User: This 67-residue minibinder is designed against a T9SS C-terminal target domain-containing protein from Weeksellaceae. How does it sit?

Target: MNRIIILLLFISGFSFGQNTEFFSDSKTIIKPGKYKINITQKNNKTESVVSFNLLRKSGSNWSKIQSGSFKKQTDFPLLVTTDEDLNNDGYNDLKISYAQAARGANEIEKLFVFNPKKQKLTEIINSQEYPNLHYNARRNCITSYMFYGGNVTYFLNIKQNKLEGFGKVEFSNDSIYSYKIKNKREILLKKEAYKSNDGAVFFSNFDPVEE

Starting binder: SQLEQDRYFMSMRVIYLRWLLEKGANKERVKARARAKIKKVRDFKAETGEEAVNSLIEQLKEIVEVK

Co-folded model of the target and the binder:
């Protein structure tokens, strides 16, 4: 920390860390009003550490039922999603910002799916392979949107603690390529010409051109 | 060129955030992402002197101001 940063910390805050970010939610996480997630990101020169506590309401009190932590790249803000049910089981899940690629076009997140039997958030261990994750109601699946010079939409299911692709639609060189994914192999289903005004097309189904 | 490719990727983020709003994504979370991106685009401009990114900053500000 240089001398200027020390002076600013004295004036603007009272934390002994370089920078600390907080997030808390009990309105949407898992089941509204029944759970609370508290997240702290501590930012140092060489790393950022995210720590979280999951609490469950018991009577009028909150009891901690899980904690976790992970390191992420520095200089990337804490961004949290708590209101999305990624596997449509009636319990909202947790996404936490982790990294960016392609000048921020591709946001990569840590993904945690609530297991109501175990009463814990389960990490999806390969979420780093799939940027810009969202629940897709049309297919009842997860979609990932990746930009690389063209763009691709992956269609994914959660299987155990991993995302598993079953479909892919790629826009590249004024064409759309639709694929089925089976045993990690991509099988071309259709190629069709398409022009996009913005150079990007977002898909909600891997057969039709648009959602 | 590398500069053109970087502008393309930064533009894709703006287009994606707008698309999220159109699809009814939570406005405050989209705004938070737009604010974070403004900082990154400003850092890129400061590092490279690339004035062409000013339009992207203005588009991101429009997202931040969505009611």
């Amino acid at each position: 920390m240089n001398r200027i940063i020390i002076l600013l910390l004295f004036i603007s805050g009272f934390s002994f860390g370089q920078n600390t970010e907080f997030f808390s939610d009990s309105k949407t996480i898992i089941k509204p009003g029944k759970y609370k997630i508290n997240i702290t990101q501590k930012n140092n020169k060489t790393e950022s550490v995210v720590s979280f506590n999951l609490l469950r309401k018991s009577g009028s009190n909150w009891s901690k039922i899980q904690s976790g932590s992970f390191k992420k790249q520095t200089d990337f803000p804490l961004l949290v999603t708590t209101d999305e049910d990624l596997n449509n089981d009636g319990y909202n899940d947790l996404k936490i910002s982790y990294a960016q690629a392609a000048r921020g076009a591709n946001e990569i997140e840590k993904l945690f799916v609530f297991n109501p039997k175990k009463q814990k958030l389960t990490e999806i261990i390969n979420s780093q392979e799939y940027p810009n994750l969202h629940y897709n109601a049309r297919r009842n699946c997860i979609t990932s949107y990746m930009f690389y010079g063209g763009n691709v939409t992956y269609f994914l299911n959660i299987k155990q603690n991993k995302l598993e692709g079953f479909g892919k639609v790629e826009f590249s060189n004024d064409s759309i390529y639709s694929y089925k994914i089976k045993n990690k192999r991509e099988i071309l289903l259709k190629k069709e010409a398409y022009k996009s005004n913005d150079g990007a097309v977002f898909f909600s189904n891997f057969d039709p051109v648009e959602e | 060129s590398q500069l053109e490719q970087d502008r393309y990727f930064m533009s894709m983020r703006v287009i994606y955030l707008r698309w999220l709003l159109e699809k009814g994504a939570n406005k405050e979370r989209v705004k938070a992402r737009a604010r974070a991106k403004i900082k990154k685009v400003r850092d890129f401009k400061a590092e490279t002197g690339e004035e062409a990114v000013n339009s992207l900053i203005e588009q991101l500000k429009e997202i931040v101001e969505v009611k």

Expert: Two helices form the interface. On the first, binder Phe9, Met12, Tyr16 and Trp19 cover a patch that includes target Tyr145, Phe147, Tyr148 and Phe202. On the second, binder Arg29 and Arg33 pair with target carboxylates. Both helices touch the target loop carrying Arg103. All structures and binding effects here are computed and would need experimental testing.

User: Is R13D+L20K+K40R predicted to bind more tightly or loosely than the start?

Expert: Far more loosely, by prediction. Binder Arg13 loses its salt bridge to target Glu107 and hydrogen bonds to Gly104 and Asn132, while position 20 leaves target His134. Binder Arg40 adds loop contacts. Aspartate near target Glu107 may be repelled, but the edits cannot be separated.

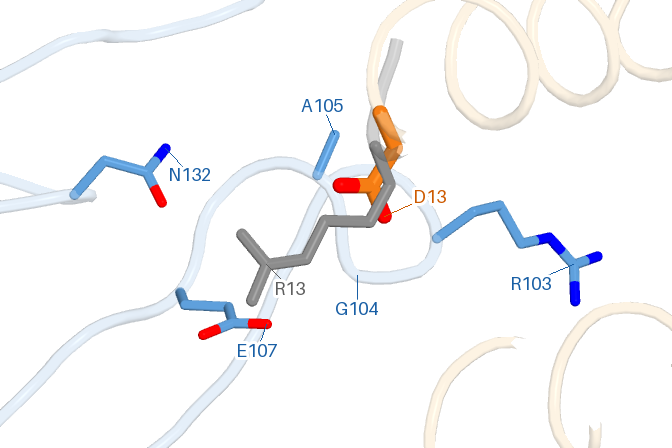
R13D, old side chain gray and new orange, with target Arg103, Glu107 and Asn132 in blue. The close-ups each come from a single predicted structure, whose polar contacts are dashed; the text goes by what most predictions agree on, which may be fewer bonds.

User: Does R13L+I15K+K37L leave predicted binding intact?

Expert: No, it impairs predicted binding. Binder Leu13 cannot make arginine's polar contacts, and Leu37 loses a hydrogen bond to the target Arg103 backbone. A new salt bridge from binder Lys15 to target Asp198 apparently fails to compensate.

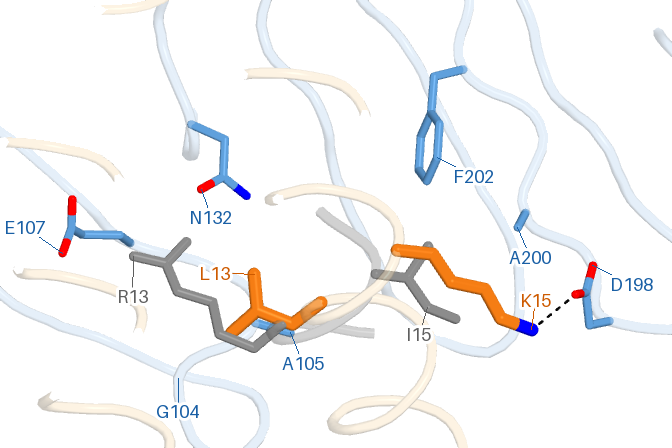
R13L and I15K with target Glu107, Asn132, Asp198 and Phe202.

User: How does predicted affinity change with R13A?

Expert: Predicted affinity rises, making this the baseline. Binder Ala13 touches only target Ala105, while binder Lys37 takes over the salt bridge to target Glu107 and shifts its hydrogen bond to Gly104. Binder Ala36 also meets target Pro77. A small residue may let the helices settle better.

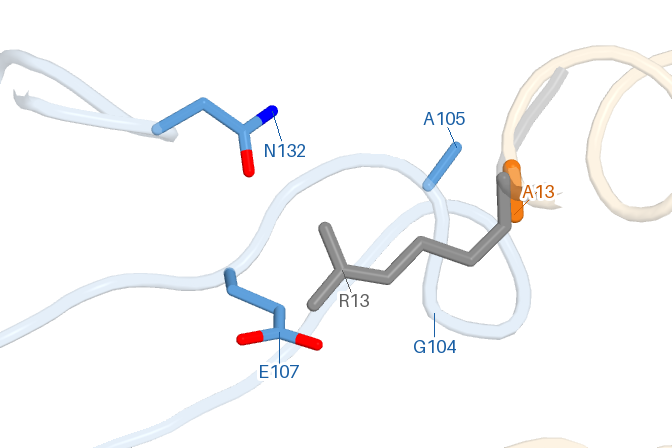
R13A with target Gly104, Ala105, Glu107 and Asn132.

User: Is Y16Q+K23E expected to hold the target more firmly than this baseline?

Expert: No, less firmly in the model. Binder Gln16 reaches the target Ala105 backbone but gives up tyrosine's hydrogen bond to His134 and packing against Asn132 and Tyr145. Binder Glu23 only grazes the target, so the missing ring is the likelier cause.

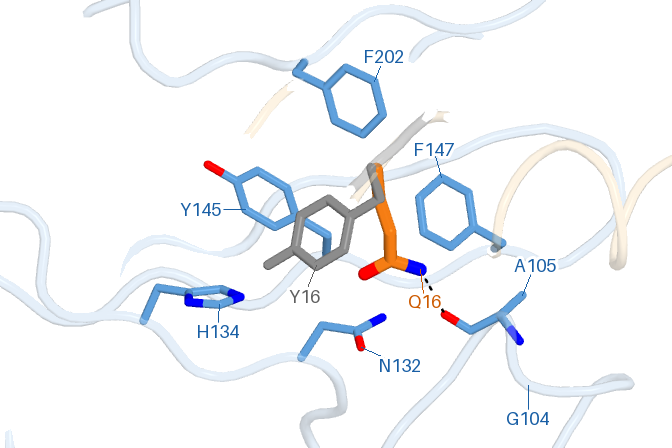
Y16Q with target Asn132, His134, Tyr145, Phe147 and Phe202.

User: Is A13M+R29M a favorable change?

Expert: No, it is predicted to be unfavorable. Binder Met29 cannot keep arginine's salt bridge to target Asp83 or hydrogen bond to Thr81. Binder Met13 restores bulk beside the target loop, and binder Ala36 leaves target Pro77. Either edit could be responsible.

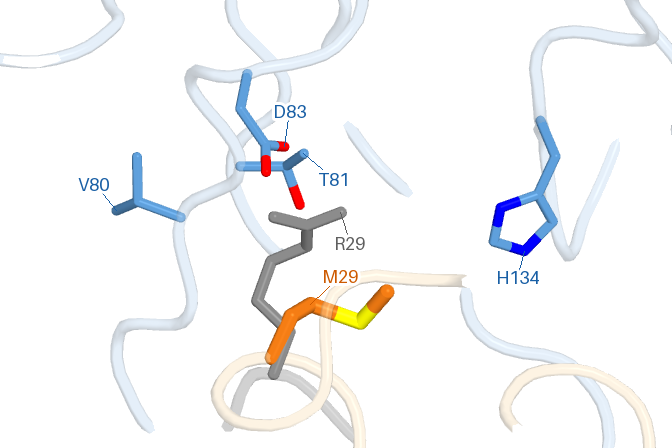
R29M with target Thr81, Asp83 and His134.

User: Is the F44L variant modelled as tighter or looser?

Expert: It is modelled as looser. Binder Phe44, on the second helix, rests against target Arg103, whereas leucine finds no lasting contact. An aromatic face probably suits arginine's flat, charged end.

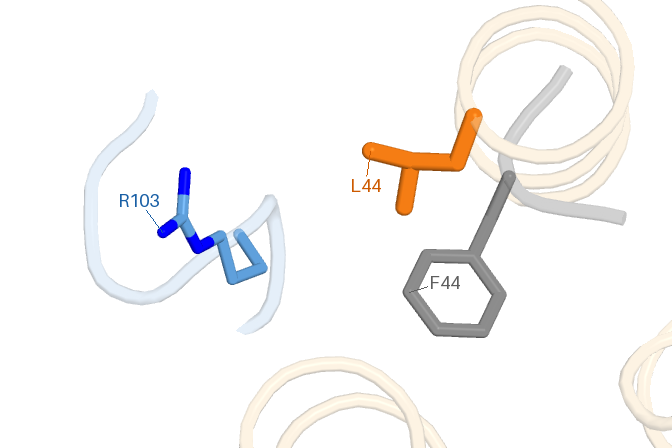
F44L with target Arg103.

User: Does predicted binding survive F44Y?

Expert: Yes, predicted binding is essentially untouched. Binder Tyr44 still lies against target Arg103, supporting the idea that the ring matters. The baseline keeps phenylalanine.

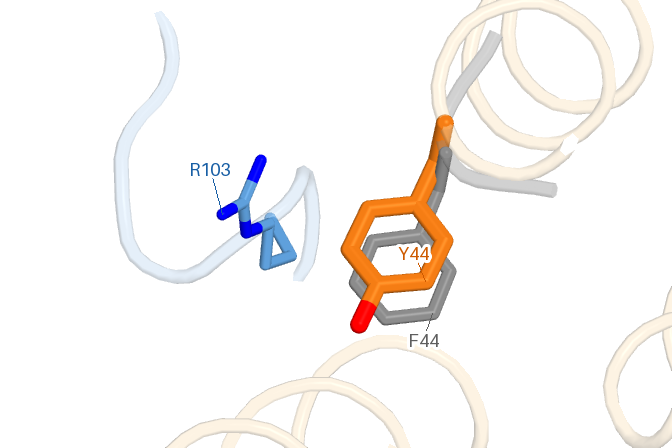
F44Y with target Arg103.

User: What does R33F do to predicted affinity?

Expert: Predicted affinity falls. Binder Phe33 still contacts target Leu79 and Glu107, but the salt bridges to Glu107 and Glu109 disappear. This acidic patch seems to need charge as well as packing.

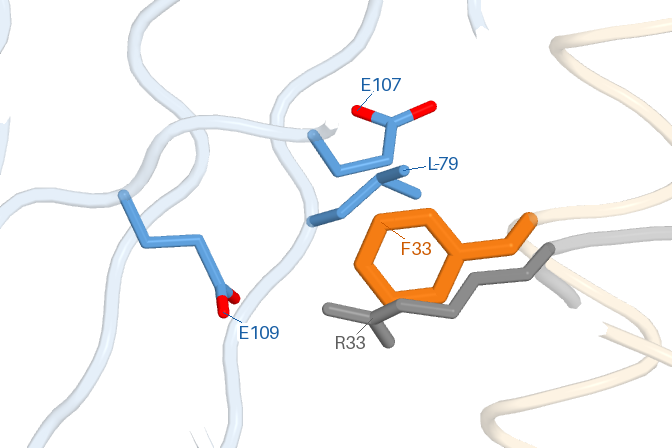
R33F with target Leu79, Glu107 and Glu109.

User: Does W19R+F44Y give a firmer predicted hold?

Expert: No, the predicted hold is about as firm, so the baseline stays. Binder Arg19 loses target Tyr145 but keeps Phe202, and binder Tyr44 keeps target Arg103. Since F44Y alone is neutral, the tryptophan appears replaceable.

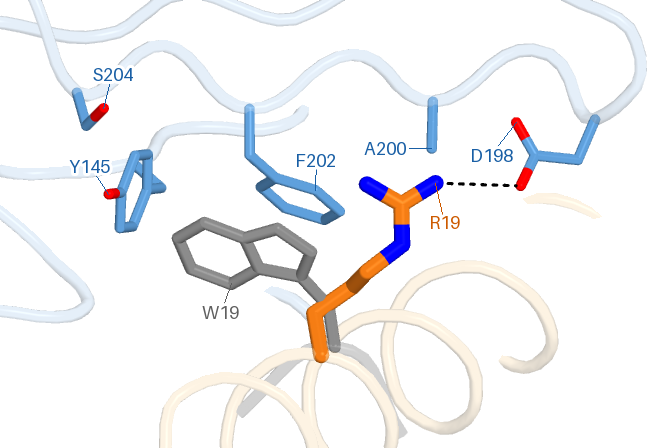
W19R with target Tyr145 and Phe202.

User: Do the predictions favor F9R+Y16E?

Expert: No, they strongly disfavor it. Binder position 9 loses target Phe147 and Tyr148, and binder position 16 loses target His134, Tyr145 and Phe147. Charged side chains are probably poor substitutes for rings on this aromatic surface.

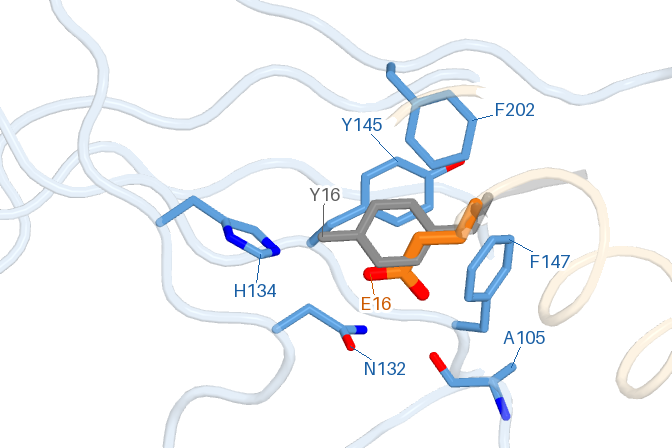
Y16E with target His134, Tyr145, Phe147 and Phe202.

User: Does E47Q tighten or loosen modelled binding?

Expert: Neither; modelled affinity roughly matches the baseline, which stays. Binder Gln47 loses glutamate's salt bridge to target Arg103. That arginine has other partners, including binder Asp6, which may explain the tolerance.

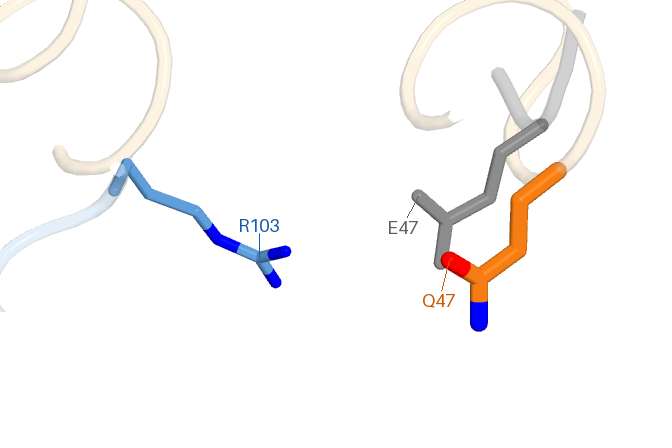
E47Q with target Arg103.

User: Is predicted binding preserved with K40Y+F44D?

Expert: No, it is predicted to suffer. Binder Tyr40 adds contacts with target Thr74, Phe76 and Gly104, and binder Asp44 forms a salt bridge with target Arg103. These gains do not explain the result, though losing the ring at 44 would fit F44L.

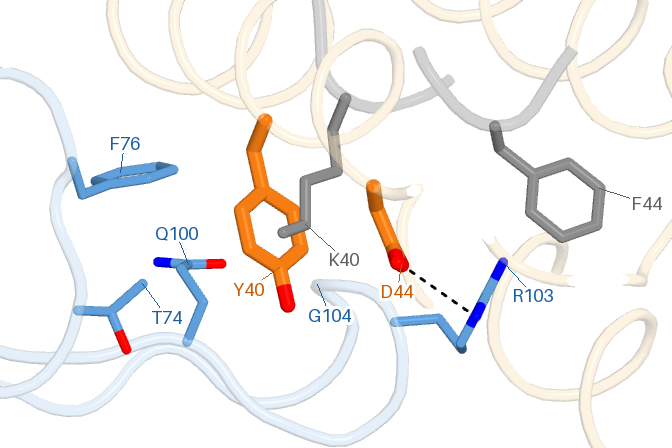
K40Y and F44D with target Thr74, Phe76, Gln100 and Arg103.

User: Describe the change in computed affinity with D6W+Y16T.

Expert: Computed affinity falls sharply. Of tyrosine's target partners, binder Thr16 keeps only Phe202. Binder Trp6 cannot form a salt bridge with target Arg103, and binder Phe44 loses that arginine too. Removing binder Tyr16 again accompanies a loss, though no variant isolates it.

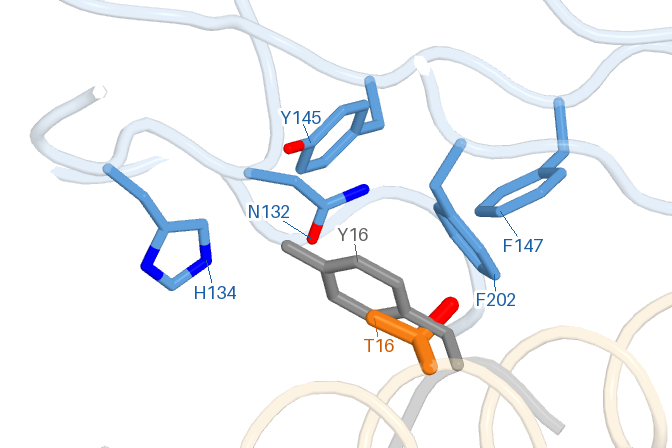
Y16T with target Asn132, His134, Tyr145, Phe147 and Phe202.

User: Is the target expected to be held more firmly by F9Y+M10F+F44Y?

Expert: No, about as firmly in the prediction, and the baseline is unchanged. Binder Tyr9 trades target Phe147 for Arg103 and Ala105, while binder Phe10 and Tyr44 both lean on target Arg103. More rings around that arginine seem to add little.

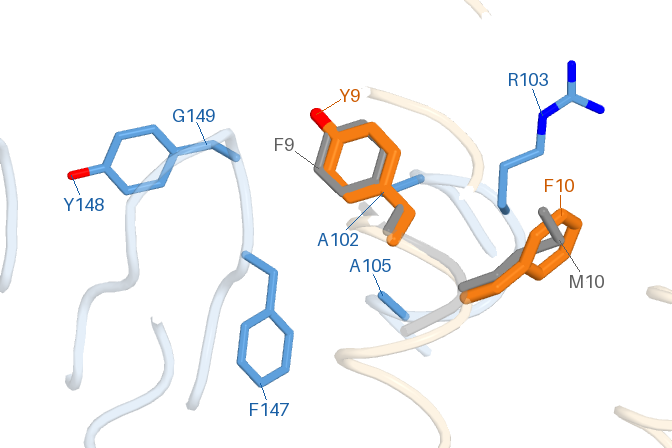
F9Y and M10F with target Arg103, Ala105, Phe147 and Tyr148.

User: Is D6T+Y8F+K40I favorable?

Expert: Yes, it is predicted to be favorable and becomes the baseline. Binder Thr6 loses the salt bridge to target Arg103, which leaves binder Phe44 and meets binder Gln2 and Gln5. Binder Phe8 stays against target Gly149 without tyrosine's hydrogen bond, and binder Ile40 keeps target Gln100. The contacts do not clearly explain the gain, and no single edit can take credit.

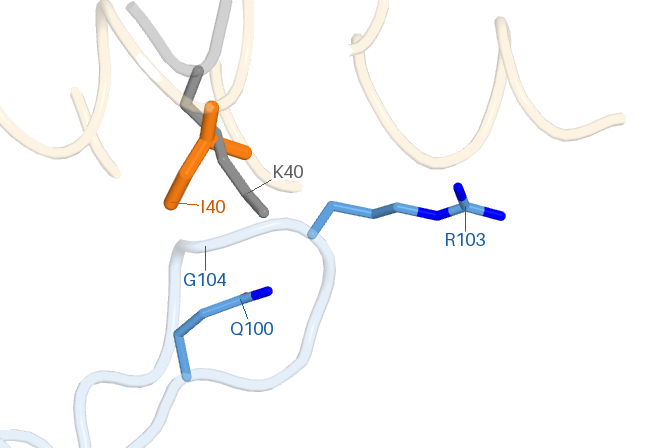
K40I with target Gln100, Arg103 and Gly104.

User: Against that baseline, is Q5E predicted to be tighter or looser?

Expert: Neither; predicted affinity is about level, so binder Gln5 stays. Glutamate swaps a hydrogen bond with target Arg103 for a salt bridge, perhaps an even trade once the cost of shedding water is included.

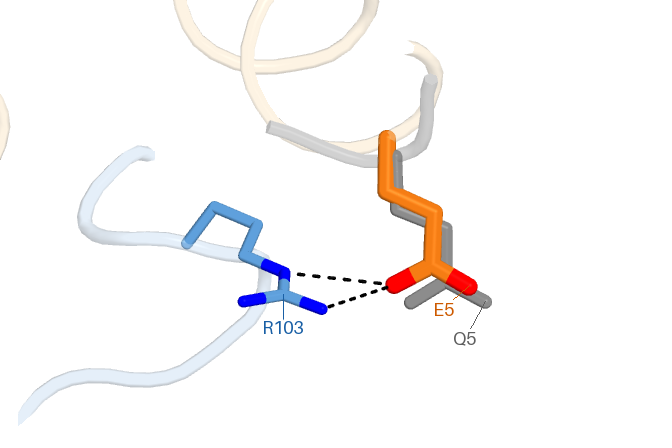
Q5E with target Arg103.

User: Does T6D+K37Q leave modelled binding intact?

Expert: Yes, and modelled binding improves, so both edits are kept. Binder Asp6 regains its salt bridge to target Arg103. Binder Gln37 gives up target Glu107 but hydrogen bonds to the Arg103 backbone and rests against Gly104. Binder Met10 and Arg29 also gain contacts. The pair may fit the loop better, though their separate contributions are unknown.

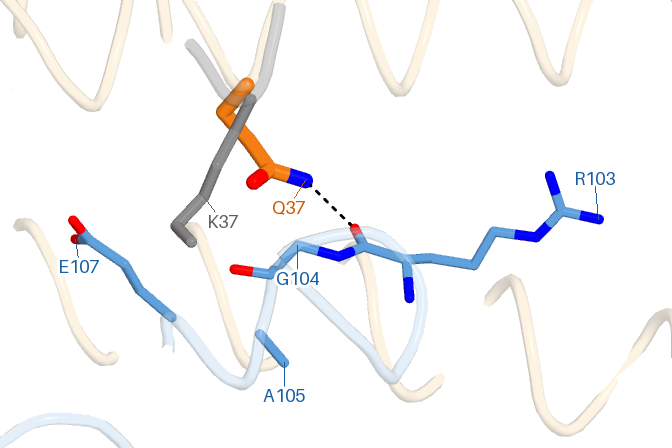
K37Q with target Arg103, Gly104, Ala105 and Glu107.

User: Which design is best overall?

Expert: The one carrying Y8F+R13A+K37Q+K40I relative to the start. It is predicted to bind far better than the starting design, with a confidently modelled interface.

Final binder: SQLEQDRFFMSMAVIYLRWLLEKGANKERVKARARAQIKIVRDFKAETGEEAVNSLIEQLKEIVEVK

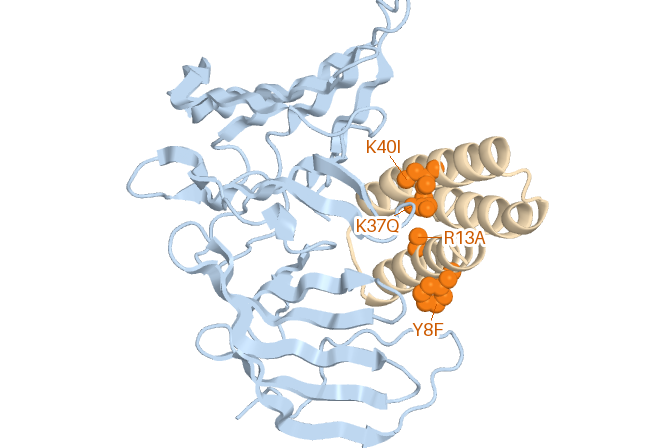
The final complex, target pale blue and binder pale orange, with side chains that differ from the start as orange spheres.

User: What does this target want from a binder?

Expert: Over the target's aromatic patch, the predictions favor rings at binder positions 9 and 16, with Tyr16 also hydrogen bonding to target His134. Binder Met12, Ile15 and Trp19 extend that packing, although position 19 tolerates arginine. Facing the target's acidic residues, they favor binder Arg33 and probably Arg29.

Around the target Arg103 loop, they favor a small alanine at binder position 13 and phenylalanine or tyrosine at 44. Binder Asp6, Phe8, Gln37 and Ile40 belong to the best combination, without individual evidence.

The predictions argue against removing the ring at binder position 44 or the charge at 33 and, from combined edits, against nonaromatic residues at 16 and bulky or acidic ones at 13. An added salt bridge does not reliably raise predicted affinity.